Mutating a minibinder against an HTH arsR-type domain-containing protein

The target was an HTH arsR-type domain-containing protein from Actinomycetes.

Target sequence: MQAMNSEELLAFLAAVGHAQRLRIIKELATGTLYVSELARRLGVSRPLLYMHLERLEKAGLVIGRLELSDDGKALKYFELAPFDVQLNVDTILTAARLDGADAQRDGSGEAGKHSPKGTPQ

Starting minibinder: SIEALKAYIEDLIKEYSAEYRRMSSALRSSSGEDDEEEREDLEELRQMIEKLQAQLRELEKMQ

Backbone model:
Amino acid sequence: MQAMNSEELLAFLAAVGHAQRLRIIKELATGTLYVSELARRLGVSRPLLYMHLERLEKAGLVIGRLELSDDGKALKYFELAPFDVQLNVDTILTAARLDGADAQRDGSGEAGKHSPKGTPQ
Amino acid sequence: SIEALKAYIEDLIKEYSAEYRRMSSALRSSSGEDDEEEREDLEELRQMIEKLQAQLRELEKMQ
Repeated sequence: MQAMNSEELLAFLAAVGHAQRLRIIKELATGTLYVSELARRLGVSRPLLYMHLERLEKAGLVIGRLELSDDGKALKYFELAPFDVQLNVDTILTAARLDGADAQRDGSGEAGKHSPKGTPQ
Repeated sequence: SIEALKAYIEDLIKEYSAEYRRMSSALRSSSGEDDEEEREDLEELRQMIEKLQAQLRELEKMQ
């Protein structure tokens, strides 16, 4: 529900904009899964799976948990974090507006006009 | 425990480093436009290894 600036919007889009990461989300929609089972279902190496999971986790889309036994064995597993992002033209315009507010503009700048080019050069 | 977490991180570093070497070798055997995504994945894997190494150093300070 919270509005995103362009940086935040791009981070979310980068997180979901990969076929393997969409497959990860699909698998986690069925419940919490160990990394070993996720890797088996997706047919990817564990290091590459961890790479994708980190990108999703940084974006807040999955939650990783580590359980260590007393003898040092590790069980790493992930679950889906709740998210609901609406993406439309208004989302993009809002992000641009938030960027402009940060940049503070009265500007006389070289921002000039954005008419289709016909520039003198 | 801290010792168990250190062992886990050490194992991840070994596994990630082996995959990094495998991917790096495969990239040297091929070329072309299709390699750009794999080069990006390789760089990201390298950064994950460095992050794990930094985490291990932090855990060693907690001893």

All structures and binding outcomes here were predicted by computation, and none was measured.

Step 1 was Ala4Tyr, and the variant was predicted to bind about as well as the starting design. Ala4, early in the binder's first helix, had rested against target Leu68, whereas tyrosine found no lasting partner. The binder shifted: its Leu5 left Leu68 and its Tyr8 left Leu66 and Ala74, while its Glu37 and Asp41 gained hydrogen bonds to the target's Ala19 backbone and His18, respectively. These changes may have offset each other, and the mutation was dropped.

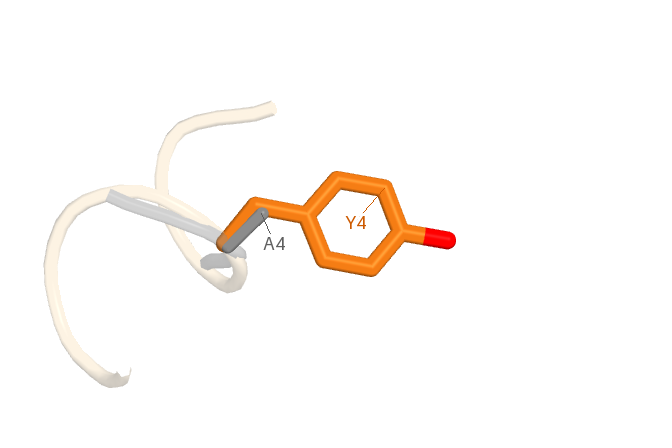
Ala4Tyr, with the old binder overlaid on the new pose, the old side chain gray and the new one orange; target residues, blue in other close-ups, are too distant to appear. In every panel, a dashed line is a polar contact in that particular model; some don't hold up in repeat predictions, and the text doesn't count them.

Following Ala4Leu in step 2, the target was expected to be bound about as well as by the starting design. Leucine also failed to stay on target Leu68. Binder Leu5 and Glu15 lost some packing, while binder Glu37 and Asp41 gained contacts with target His18. Extra bulk at position 4 seemed to offer little, so alanine stayed.

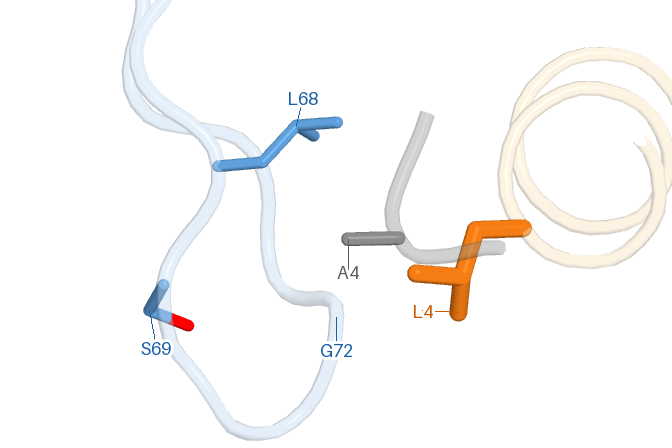
Ala4Leu with target Leu68, Ser69 and Gly72.

With Tyr16Trp in step 3, predicted binding improved. Both rings reached from the first helix to Pro47 and Tyr50 on a target helix, and the broader indole probably covered that patch more fully. Binder Tyr8 also gained a hydrogen bond to target Tyr50, and binder Asp41 a salt bridge to target Arg55. This became the current lead.

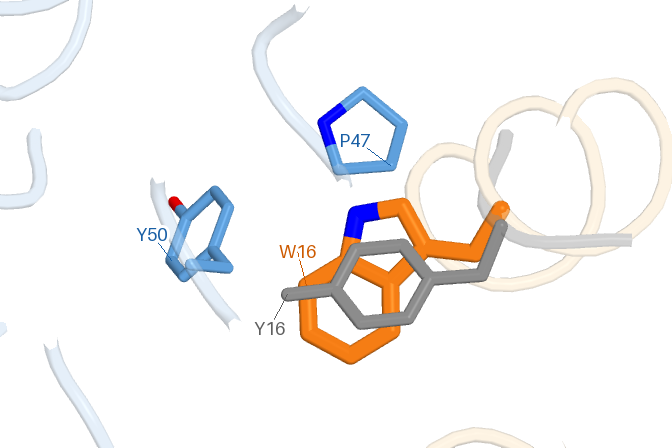
Tyr16Trp with target Pro47 and Tyr50.

In step 4, the computed effect of Glu40Asp/Asp41Asn on binding was favorable. In the binder's second helix, Glu40 had only grazed target Arg55, and Asp40 made no consistent contact. Asn41 stayed against target Met51 but gave up the aspartate's salt bridge to Arg55. A neutral amide may sit more comfortably beside methionine, though the contacts did not clearly explain the gain and neither mutation was tested alone. Both were carried forward.

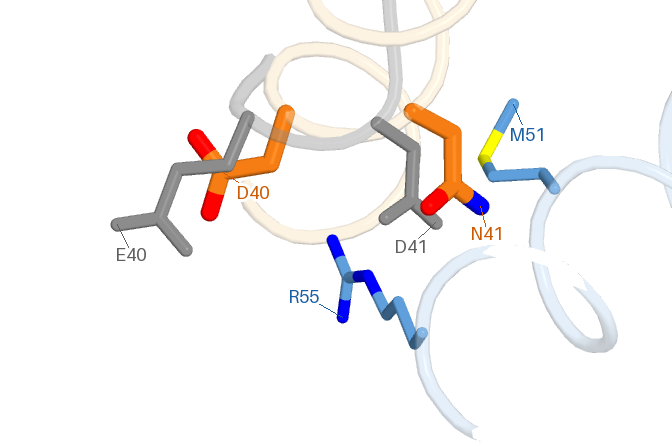
Glu40Asp/Asp41Asn with target Met51 and Arg55.

The Asn41Tyr/Met48Phe variant of step 5 was predicted to bind far more weakly than the current lead. Binder Asn41 had touched target Met51, and binder Met48, further along the second helix, had lain against Tyr50 and Met51. The variant could not be placed reliably, so its contacts were unknown. The rigid rings may have crowded this surface, and neither was kept.

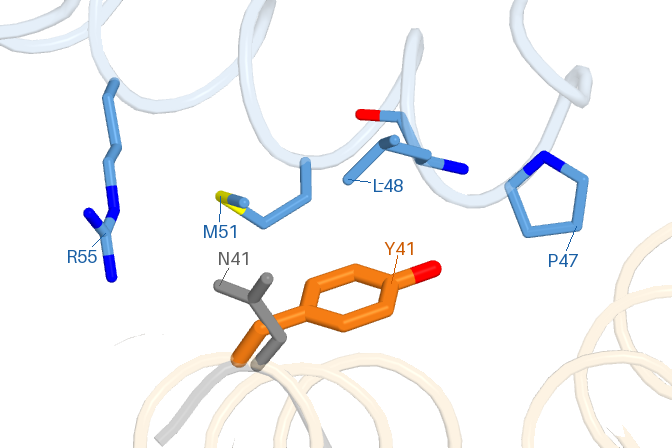
Asn41Tyr with target Pro47, Leu48, Met51 and Arg55.

After Leu45Ile/Lys51His in step 6, the target was expected to be bound much worse than by the current lead. On the second helix, Leu45 had brushed target Pro47 and Met51, while Lys51 had formed a salt bridge with target Glu54 near the like-charged Lys58. No dependable binding arrangement emerged. Losing the bridge or putting a beta-branched residue in the helix could have been responsible, and the pair was discarded.

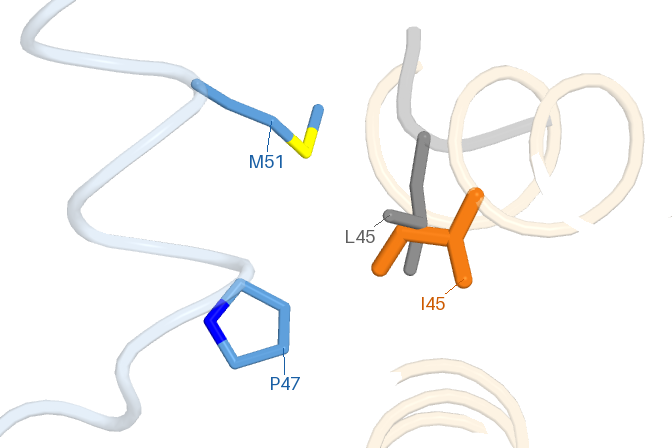
Leu45Ile with target Pro47 and Met51.

As for Ser1Phe/Glu44Ile in step 7, modelled binding suffered badly. Ser1, at the binder's tip, had hardly reached target Leu68, but Glu44 in the second helix had leaned on target Met51 and Arg55 and paired with the arginine's charge. Isoleucine cannot make that polar interaction, a plausible cause, although the complex was too uncertain to inspect and Phe1 may have contributed. The current lead stood.

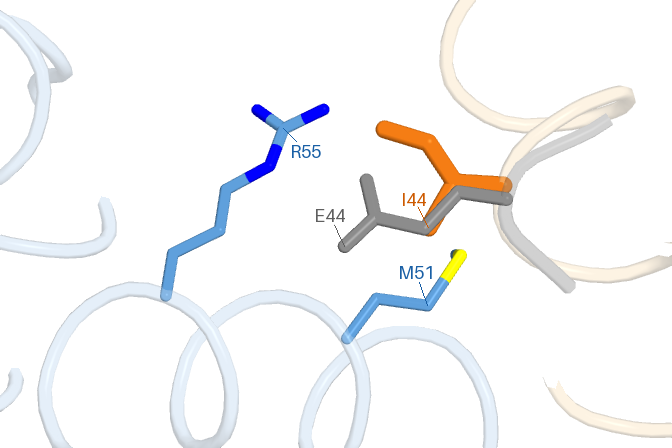
Glu44Ile with target Met51 and Arg55.

In step 8, Glu44Gln/Gln47Arg had a favorable effect on predicted binding. Binder Gln44 kept the packing on target Met51 and Arg55 and replaced the salt bridge with hydrogen bonds to Glu54, Arg55 and the Met51 backbone. An amide both donates and accepts hydrogen bonds, which likely suited a spot between opposite charges. Binder position 47 had no persistent contact before or after, and binder Lys51 lost its bridge to Glu54. The contacts pointed toward Gln44 without isolating it, and both mutations joined the current lead.

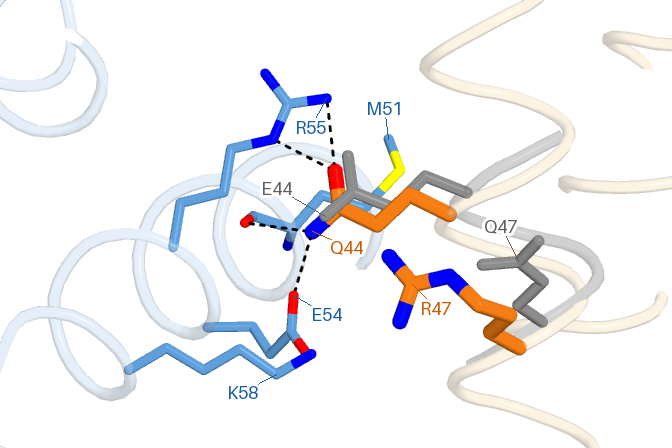
Glu44Gln/Gln47Arg with target Met51, Glu54, Arg55 and Lys58.

The Tyr8Asn/Glu37Asp variant in step 9 was expected to show much weaker binding than the current lead. Binder Tyr8 had covered Leu66 and Ala74 on the target's strands and hydrogen bonded to Tyr50, while Glu37 in the second helix had bonded to His18 in a target loop. The shorter replacements may have fallen short of these partners, but there was no trustworthy complex to check. Both were dropped.

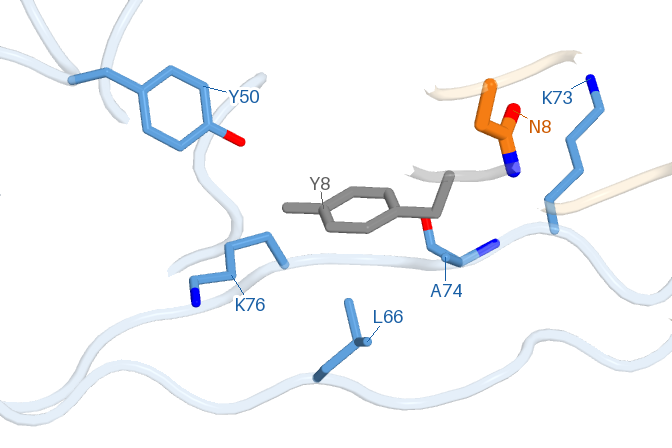
Tyr8Asn with target Tyr50, Leu66, Lys73, Ala74 and Lys76.

Following Tyr8Phe/Leu52Gln in step 10, the target was predicted to be bound better than by the current lead. Binder Phe8 lost the hydrogen bond to target Tyr50 but held on to Leu66 and Ala74 and added packing against Lys76, suggesting that the ring mattered more than the hydroxyl. Position 52 in the second helix had no stable target contact either way, and binder Glu37 lost its bond to target His18. The pair was adopted, with each mutation's share unknown.

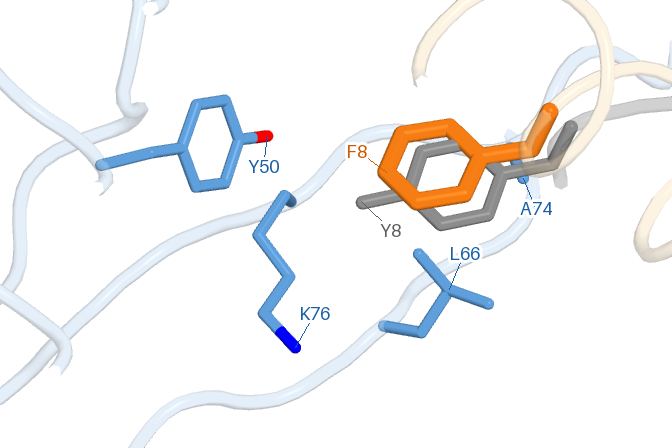
Tyr8Phe with target Tyr50, Leu66, Ala74 and Lys76.

With Glu19Gln/Met48Ile in step 11, computed binding fell sharply. Glu19 in the first helix had touched target Pro47, and binder Met48 had spanned target Tyr50, Met51 and Glu54. The variant's placement was unreliable. Short, branched isoleucine perhaps could not follow that surface as flexible methionine had, though Gln19 could not be ruled out. Neither was retained.

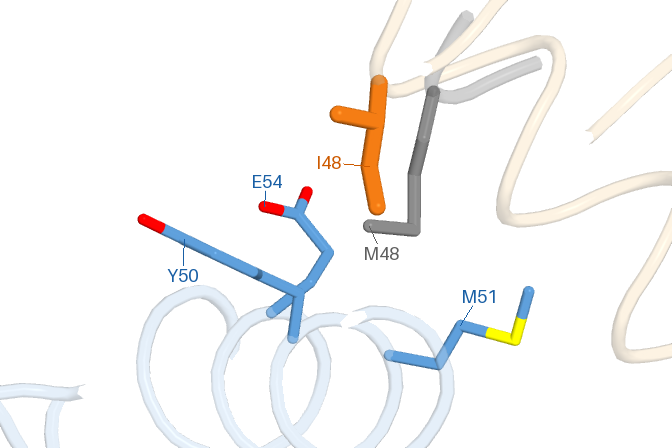
Met48Ile with target Tyr50, Met51 and Glu54.

In step 12, the predicted effect of Asn41Tyr alone was strongly detrimental. Binder Asn41 had by now both contacted target Met51 and hydrogen bonded to Arg55. Tyrosine kept Met51 but traded Arg55 for packing on target Leu48 and a bond to Ser45. Binder Leu45 gained contact with target Pro47 as binder Glu15 lost it, and Gln44 lost its bonds to target Glu54 and the Met51 backbone. The ring apparently won its contacts at the expense of that polar network, so asparagine stayed.

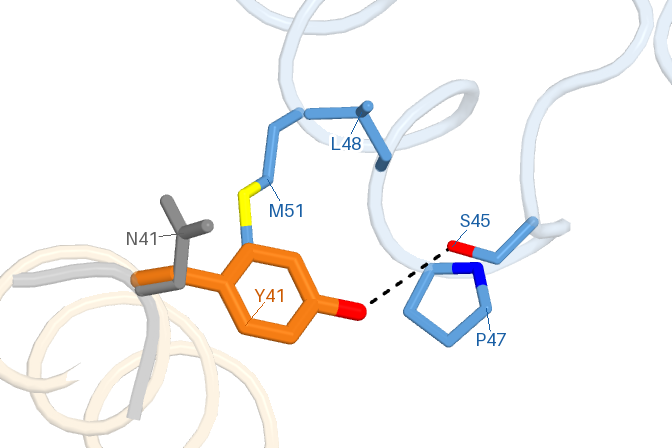
Asn41Tyr, with the old binder overlaid on the new pose, beside target Ser45, Pro47, Leu48 and Met51.

The Glu15Asp variant of step 13 was modelled as binding on par with the current lead. Glu15 in the first helix had lain against target Arg46 and Pro47 and formed a salt bridge with the arginine, whereas the shorter aspartate only skimmed Pro47. The bridge seemed to be worth little, as often happens where water competes for the charges. Glutamate remained.

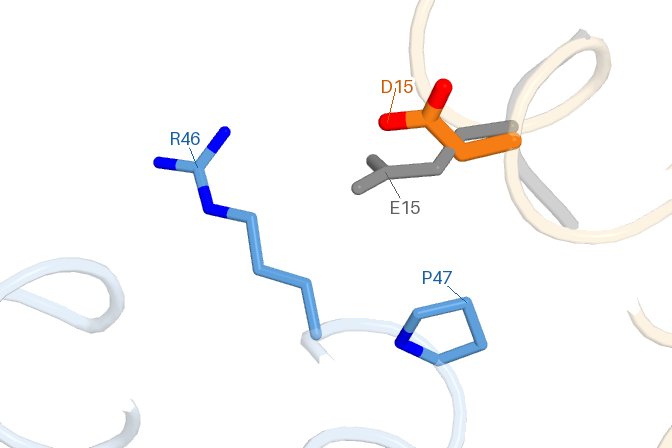
Glu15Asp with target Arg46 and Pro47.

After Glu37Ser/Met48Arg in step 14, the target was expected to be bound far worse than by the current lead. Binder Glu37 had been only marginally in touch with target His18, while Met48 had been seated on target Tyr50, Met51 and Glu54. Burying a charge there may have been costly even with Glu54 nearby, but no credible complex was obtained and the mutations were not separated. Both were set aside.

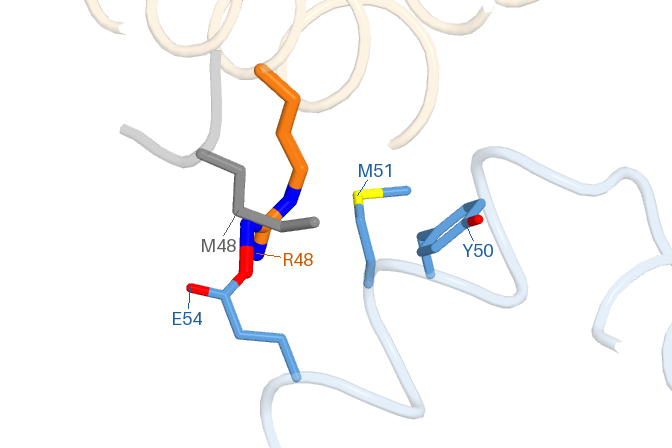
Met48Arg with target Tyr50, Met51 and Glu54.

As for Phe8Ile in step 15, predicted binding suffered heavily. Isoleucine still reached target Leu66 and Ala74 but lost the ring's contact with Lys76. Hydrophobicity alone appeared insufficient, and a flat aromatic ring probably fitted across these strands better. Phe8 was kept.

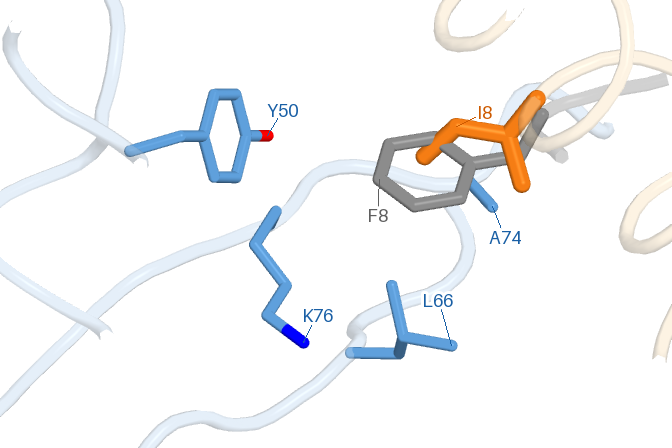
Phe8Ile with target Tyr50, Leu66, Ala74 and Lys76.

In step 16, the computed effect of Glu15Pro on binding was roughly neutral. Like aspartate, proline gave up target Arg46 and only just met Pro47, again suggesting that these contacts were dispensable. Proline usually strains a helix, and the contacts did not explain why it was tolerated. The current lead was unchanged.

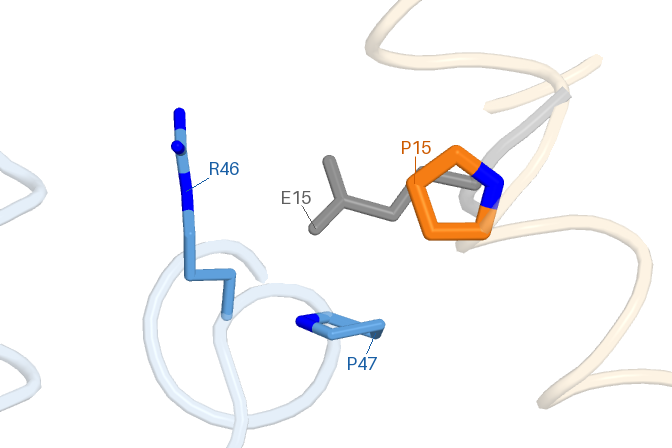
Glu15Pro with target Arg46 and Pro47.

The Gln44Tyr variant of step 17 was predicted to bind far more weakly than the current lead. Tyrosine lay against target Met51 and Glu54 and still hydrogen bonded to Glu54, but lost Arg55 and the bond to the Met51 backbone. Binder Glu19 gained a bond to target Ser45, yet binder Phe8 came off Lys76, and Leu12 and Met48 came off Tyr50. The bulky ring seemed to loosen packing well beyond its own site, and it was rejected.

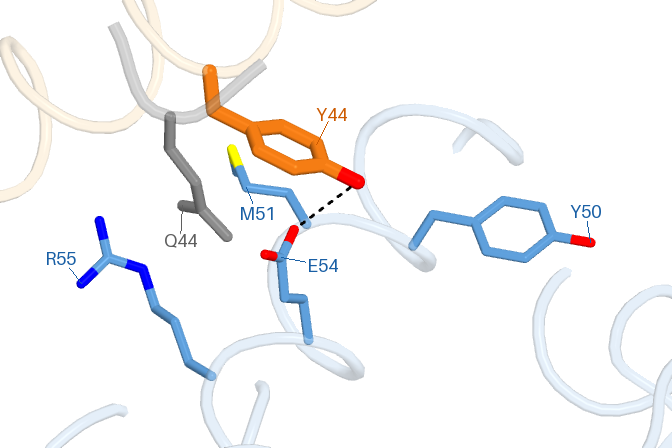
Gln44Tyr with target Tyr50, Met51, Glu54 and Arg55.

The best design overall came from step 10 and carried Tyr8Phe/Tyr16Trp/Glu40Asp/Asp41Asn/Glu44Gln/Gln47Arg/Leu52Gln. It was predicted to bind far better than the starting design, with a confidently modelled interface.

Final sequence: SIEALKAFIEDLIKEWSAEYRRMSSALRSSSGEDDEEERDNLEQLRRMIEKQQAQLRELEKMQ

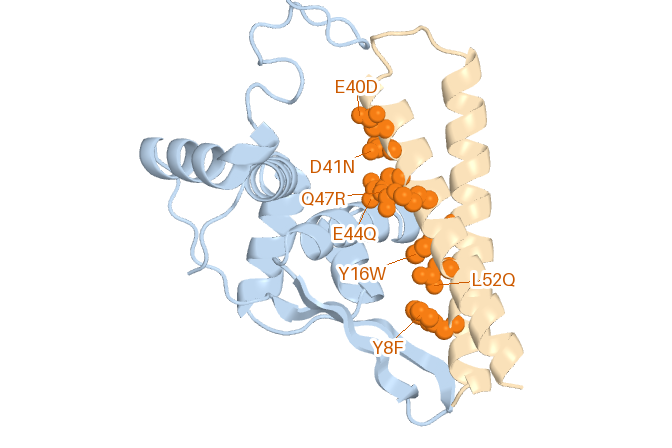
The whole final complex, with the target pale blue, the binder pale orange and the side chains that differ from the start as orange spheres.

The predictions favored a binder that covered the target helix from Pro47 to Arg55 and reached onto the strands. On the binder's first helix, that meant an aromatic ring at position 8, with phenylalanine against target Leu66, Ala74 and Lys76, and tryptophan at 16 over target Pro47 and Tyr50, with binder Leu12 also on Tyr50. On the second helix, they favored neutral amides at 41 and 44, which packed on target Met51 and hydrogen bonded to Arg55, with Gln44 also engaging Glu54. Flexible methionine at 48 appeared to suit target Tyr50, Met51 and Glu54, though every replacement there came with another mutation.

They argued against tyrosine at 41 or 44 and isoleucine at 8, and, less certainly because the mutations were paired, against asparagine at 8, isoleucine at 44, and aromatic, branched or charged residues at 48. Enlarging position 4 or giving up the salt bridge at 15 made little difference to predicted binding.